# Designing a minibinder against a bacterial pyrophosphokinase

The target is 2-amino-4-hydroxy-6-hydroxymethyldihydropteridine pyrophosphokinase, an enzyme of folate biosynthesis, here from a Saprospiraceae bacterium.

Target sequence: MAIRKLFIGIGSNLGDRLHYLTSAKSQIELKFNAVPMCSSIYESEPWGFKEQEPFLNQVISVETELNPLKIWDLLFDIEKNLGRLRVLKFGPRTIDLDIILLGTMYFKNHSLTIPHPQMQRRRFVLEPLAELDCEIIHPLFSTSIKQLLIDCEDAGQITKYHHYEKQS

The site consists almost entirely of loops. One carries the target's Leu14 and Gly15, another runs from Gly48 to Glu53, and a long stretch from Gly83 to Thr94 includes Leu85, Val87, Leu88, Phe90 and Pro92. The binder is an 86-residue protein that faces these loops mainly with helices 1 and 4.

Starting binder sequence: SLSPELKEIFAEILKKLAEVAKENGADEKDIKELVKAAEDLQKEGFTRENLERGKKALERIVKQIPLEPVRLQIKAMIKMIKALLQ

The predicted pose of the binder on its target:
Amino acid sequence: MAIRKLFIGIGSNLGDRLHYLTSAKSQIELKFNAVPMCSSIYESEPWGFKEQEPFLNQVISVETELNPLKIWDLLFDIEKNLGRLRVLKFGPRTIDLDIILLGTMYFKNHSLTIPHPQMQRRRFVLEPLAELDCEIIHPLFSTSIKQLLIDCEDAGQITKYHHYEKQS
Amino acid sequence: SLSPELKEIFAEILKKLAEVAKENGADEKDIKELVKAAEDLQKEGFTRENLERGKKALERIVKQIPLEPVRLQIKAMIKMIKALLQ
Repeated sequence: MAIRKLFIGIGSNLGDRLHYLTSAKSQIELKFNAVPMCSSIYESEPWGFKEQEPFLNQVISVETELNPLKIWDLLFDIEKNLGRLRVLKFGPRTIDLDIILLGTMYFKNHSLTIPHPQMQRRRFVLEPLAELDCEIIHPLFSTSIKQLLIDCEDAGQITKYHHYEKQS
Repeated sequence: SLSPELKEIFAEILKKLAEVAKENGADEKDIKELVKAAEDLQKEGFTRENLERGKKALERIVKQIPLEPVRLQIKAMIKMIKALLQ
């Protein structure tokens, strides 16, 4: 099986948001047996119900030989362990884990699409992703992450979050 | 203000939370009151009276829930209703 670079979007807007991000990264390290590379954490406004708390978002990467469905199963288990309630879309959540990219792979079934089908419209994905590797070529659009970020029409406000891991 | 689609989603969220709260030990009387409020929001609209009934049911239910992720979700919905009542 080929080793590929997996990019995972991590988000939280319920409870201790930073704790949930940190816990998710630790479980990813354990389950993938790999130390992730991490972007800065960003804060962004929620979708749908505007009265929700802002999201903290981050992108991380690990190398893996796992196939898309196994990766999806592992991320689903991590969300469950961190108390993700699947009440309905657009609601607040303790943790949200999305597969953004898996190498240069296309994969699609009824439950999972890789690359993430909305990544080009989400500044809170593109900013941290570009931080890790802005030169990745999107396999569908045949353009760099840097160019996708330049072209992104998402007007939502996003700022770097000053998290304590960078204090001192 | 909420779109018709978001109003429908909101009422469905309340019904789903009622199911989760019931599984987590909330009193059946309070569960029934929350479900009724959610149904009235769908049928009669987002009146102040119906929002207040939903909020009060959630405020009672949240005190009965030991599991923190469920409590956090209920508190978030209470906050959203408070914003809608402003």

All structures here are computed, and every effect on binding comes from a calculation rather than an experiment. Each candidate makes one substitution in the reference, the best design so far, and is compared with it.

1. We begin with I13G, in helix 1 of the binder, where Ile13 packs against the target's Phe49 and Leu88. The candidate ranks far better and becomes the reference. Gly13 only grazes target Val87 and Leu88, but contacts appear around it: binder Ile9 reaches target Lys89, and binder Phe10 and Met80 both meet target Leu88. The likely reading is that isoleucine holds the target loop away, and removing the side chain lets the loop settle against the binder.

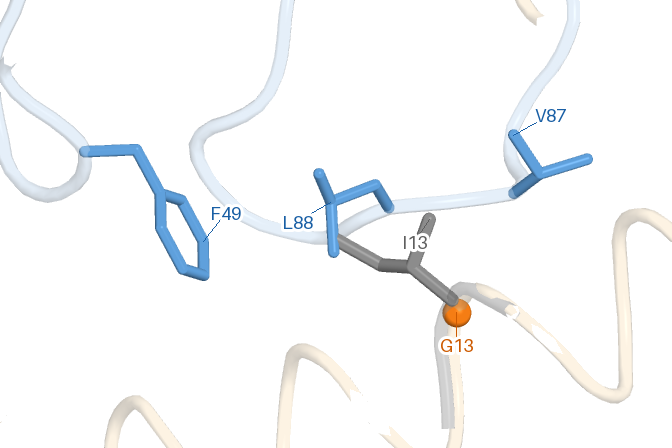
The I13G site, with the old side chain in gray, the new residue in orange, and target Phe49, Val87 and Leu88 in blue. Here and below, any dashes link polar atoms that lie close in one sampled model; the text goes by what most predictions agree on, which may be fewer bonds.

2. F10W enlarges an aromatic residue of helix 1 that lies against target Phe49 and Leu88. The modelled interface deteriorates sharply, so Phe10 stays. Trp10 keeps Phe49 but loses Leu88, while binder Leu2 parts from target Phe49 and binder Leu6 from target Gly48. Losses along the helix suggest that the larger ring disturbs the fit of its neighbours too.

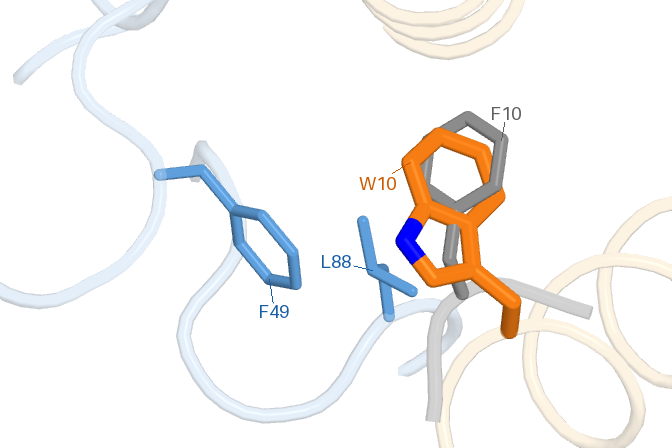
F10W beside target Phe49 and Leu88.

3. In helix 4, M80Y replaces a methionine that contacts target Gln52, Leu88 and Pro92. This candidate ranks much worse and is dropped. Tyr80 gives up those partners and rests on target Phe49 and Glu51 instead. A rigid ring with a polar tip is probably hard to accommodate in the space between loops that the flexible methionine occupies.

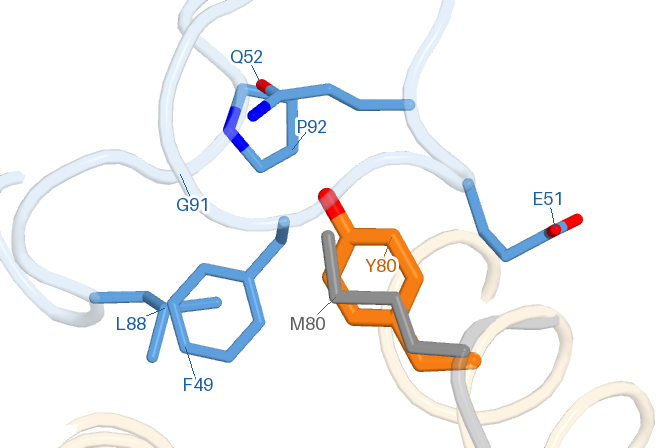
M80Y among target Phe49, Glu51, Gln52, Leu88, Gly91 and Pro92.

4. L6V shortens a helix 1 side chain that touches target Gly48 and Phe49. The result is a large deterioration of the modelled interface, and the reference keeps leucine. Val6 reaches only Phe49, and binder Leu2 loses its own contact with that ring; a new contact between binder Leu17 and target Val87 does not compensate. Leucine's length seems necessary to seat this end of the helix, and valine is also less suited to helices in general.

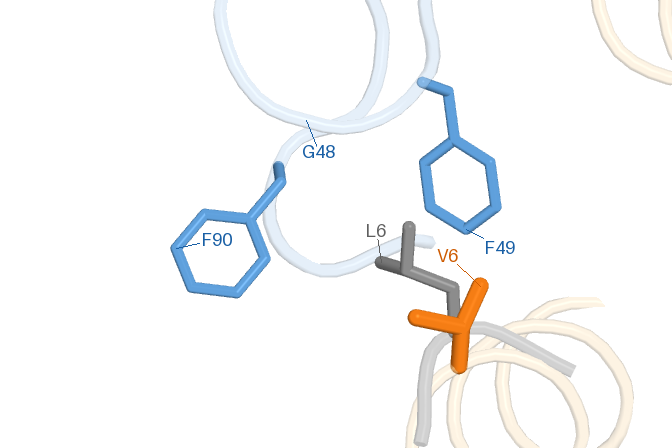
L6V with target Gly48, Phe49 and Phe90.

5. Further along helix 1, L17I alters a leucine that just brushes target Val87. The ranking is essentially unchanged, and Leu17 remains. Ile17 packs more fully on Val87, but binder Met77 loses contact with target Leu88. The gain and the loss may cancel, or neither may matter much.

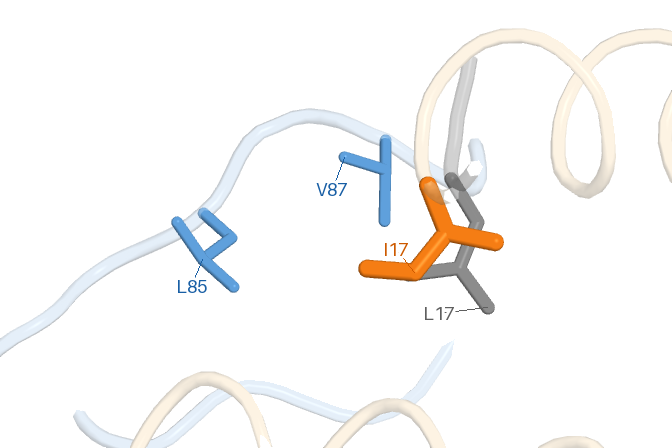
L17I near target Leu85 and Val87.

6. K16R exchanges one long, positive side chain for another in helix 1, where Lys16 lies against target Val87. The candidate ranks about level with the reference and is not adopted. Arg16 preserves the packing and adds a hydrogen bond to the Val87 backbone. Such a bond may be worth little if water can satisfy the same groups.

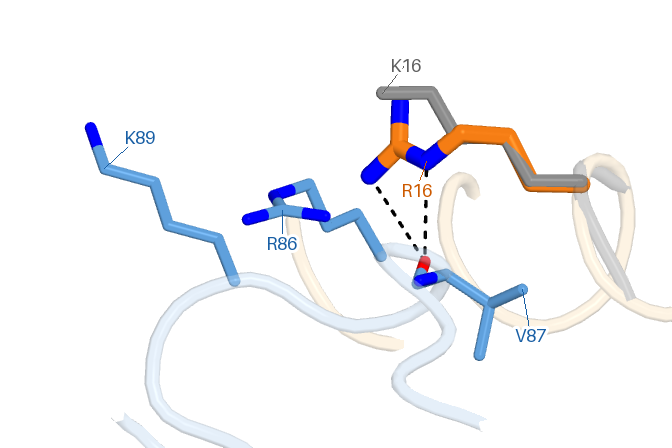
K16R alongside target Arg86, Val87 and Lys89.

7. Q73M concerns a helix 4 glutamine that packs on target Leu85 and Val87 and hydrogen-bonds to the backbone of target Pro92. The modelled interface improves, and the new reference carries Met73 together with Gly13. Methionine gives up the hydrogen bond, keeps Leu85 and Val87, and adds packing against target Leu14 and Pro92. These partners are all nonpolar, so a hydrophobic chain of similar length plausibly suits them better than an amide, which is costly to strip of water.

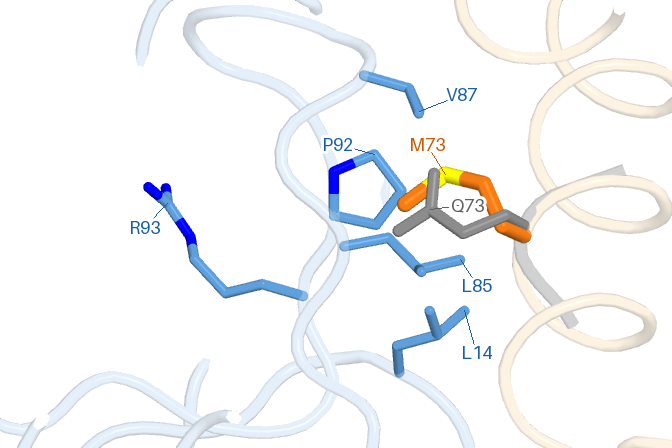
Q73M with target Leu14, Leu85, Val87, Pro92 and Arg93.

8. L17Q puts a polar residue in place of the helix 1 leucine that lightly touches target Val87. The ranking hardly moves, and the reference stands. Gln17 makes the same marginal contact. Since leucine, isoleucine and glutamine perform alike, this binder position appears to contribute little.

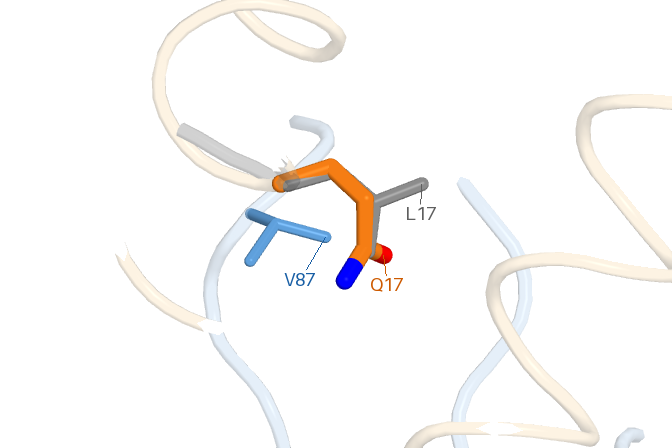
L17Q next to target Val87.

9. In helix 4, K79R changes the lysine that forms a salt bridge with target Glu53. The modelled interface neither improves nor deteriorates appreciably, so lysine is retained. Arg79 lacks the salt bridge and only skims target Glu51. The ion pair is therefore probably dispensable, although both residues are positive and we learn nothing about removing the charge.

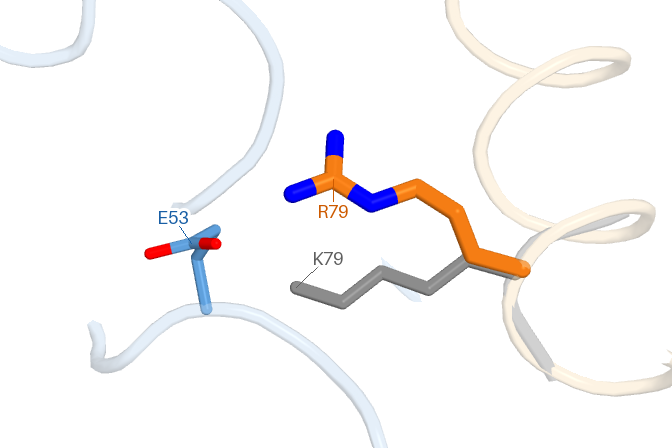
K79R and target Glu53.

10. K16R comes up again, now in the reference containing Met73, with binder Lys16 still resting on target Val87. Once more the candidate ranks about the same and is set aside. Arg16 packs on Val87, this time without the backbone hydrogen bond. The same outcome with and without that bond supports the inference that it adds little.

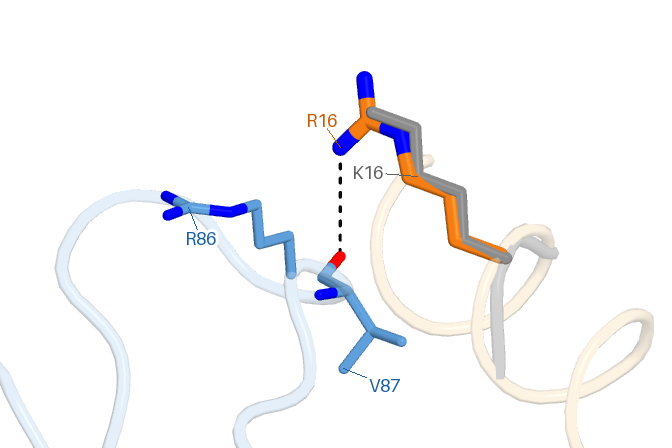
K16R with target Arg86 and Val87.

11. A83S adds a hydroxyl group to a helix 4 alanine that contacts target Glu51. There is no real change in rank, and Ala83 stays. Ser83 packs on Glu51 in its turn but forms no hydrogen bond with it. Either small side chain seems to fit, with the hydroxyl offering no advantage.

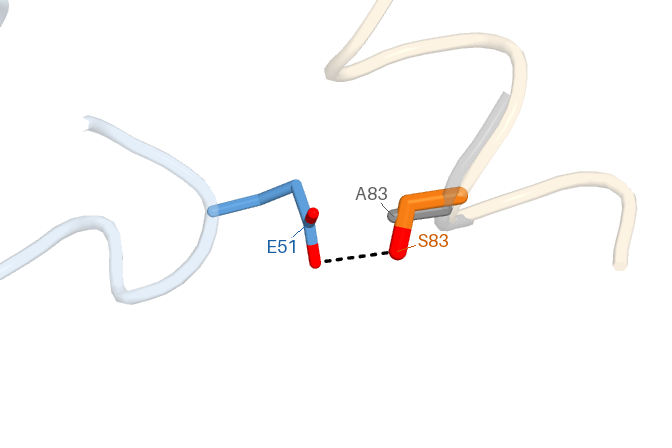
A83S beside target Glu51.

12. I9D introduces a negative charge into helix 1, where Ile9 packs against target Phe49, Lys89 and Phe90. The candidate ranks better, and Asp9 joins Gly13 and Met73 in the reference. Aspartate keeps those partners, adds target Leu88, and hydrogen-bonds to the backbone of Lys89 and Phe90. Binder Glu5 and Leu6 now reach target Phe90 and binder Leu17 packs on target Val87, although binder Phe10 loses target Leu88. A carboxylate is a good acceptor for backbone NH groups, which loops often leave exposed, so Asp9 probably anchors this loop in a way isoleucine cannot.

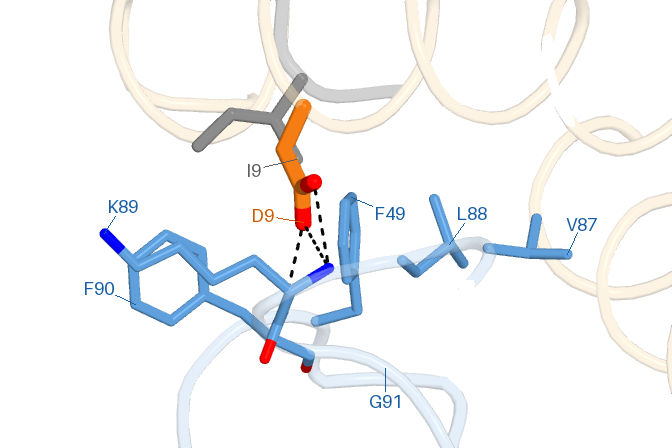
I9D among target Phe49, Val87, Leu88, Lys89, Phe90 and Gly91.

13. G13L restores a large side chain to the helix 1 position where glycine makes only glancing contact with target Val87 and Leu88. The modelled interface deteriorates greatly, and glycine is kept. Leu13 packs on Leu88, but binder Asp9 loses both its contact with target Phe49 and its hydrogen bond to target Lys89, and binder Glu5 leaves target Phe90. Isoleucine and leucine each fare far worse than glycine, which suggests that the loop needs this space free.

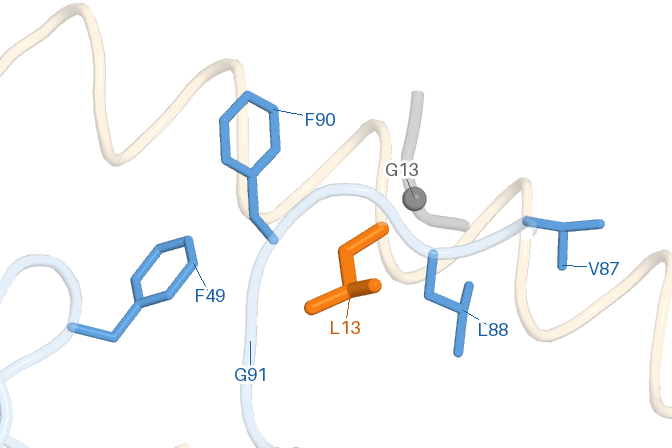
G13L with target Phe49, Val87, Leu88, Phe90 and Gly91.

14. D9S substitutes a smaller, neutral residue for the helix 1 aspartate, which packs on target Phe49, Leu88, Lys89 and Phe90 and bonds to the backbone of Lys89 and Phe90. This candidate ranks worse, leaving Asp9 in place. Ser9 retains only the hydrogen bond to Lys89, and binder Leu17 loses its packing on target Val87. Isoleucine offers packing and serine a hydrogen bond, whereas aspartate offers both, which may explain its advantage over each.

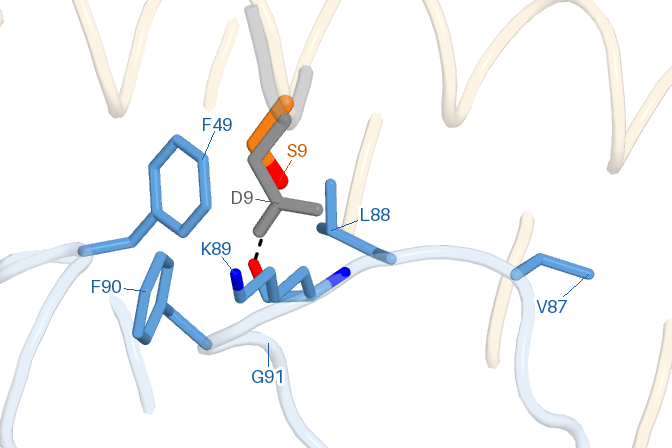
D9S with target Phe49, Val87, Leu88, Lys89, Phe90 and Gly91.

15. M80I places a branched side chain in helix 4, where Met80 now touches target Phe49, Leu88 and Pro92. The candidate ranks on a par with the reference, which keeps methionine. Ile80 contacts only Phe49, while binder Met77 gains a contact with target Val87. Isoleucine and tyrosine both lose Leu88 and Pro92, so that loss alone cannot explain tyrosine's poor showing; its bulk or polarity is the likelier cause.

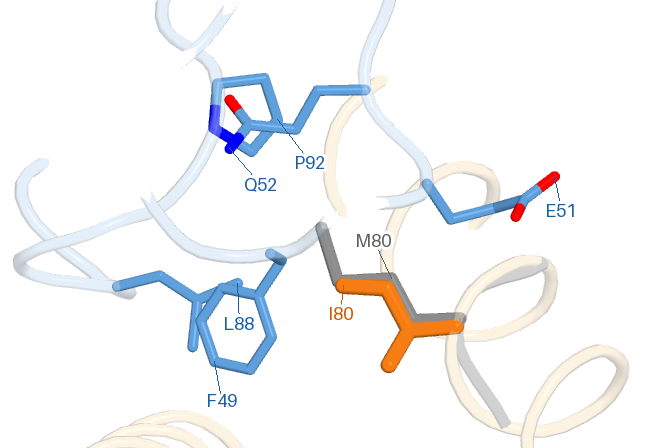
M80I among target Phe49, Glu51, Gln52, Leu88 and Pro92.

The best design overall is candidate 12, which combines I9D, I13G and Q73M. It ranks far better than the starting design, and its interface is predicted with confidence.

Final binder sequence: SLSPELKEDFAEGLKKLAEVAKENGADEKDIKELVKAAEDLQKEGFTRENLERGKKALERIVKQIPLEPVRLMIKAMIKMIKALLQ

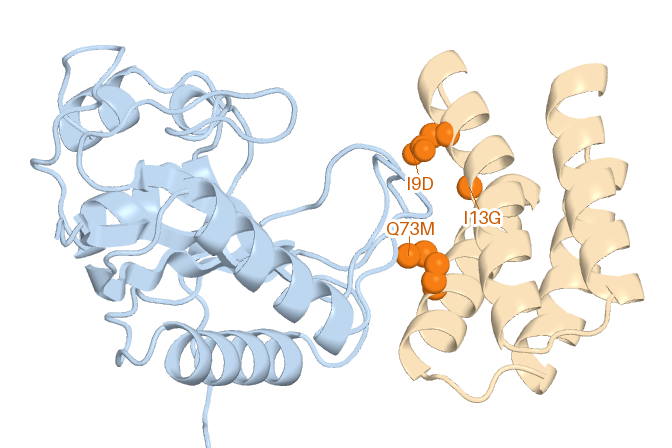
The whole final complex, with the target in pale blue, the binder in pale orange, and the side chains that differ from the start as orange spheres.

For this target, the predictions favor a helix 1 that lets the loop around target Leu88 come close. That means glycine at binder position 13, leaving room, and aspartate at position 9, bonding to the backbone of target Lys89 and Phe90. Binder Leu6 and Phe10 supply closely sized hydrophobic packing on target Phe49. In helix 4, the predictions favor methionine at position 73 against target Leu85, Val87 and Pro92, and accept a medium-sized nonpolar residue, methionine or isoleucine, at position 80.

Binder positions 16, 17, 79 and 83 tolerate the substitutions tried but gain nothing from them. The changes predicted to harm the interface, and so best avoided, are a bulky side chain at position 13, tryptophan at 10, tyrosine at 80, valine at 6, and serine or isoleucine in place of Asp9.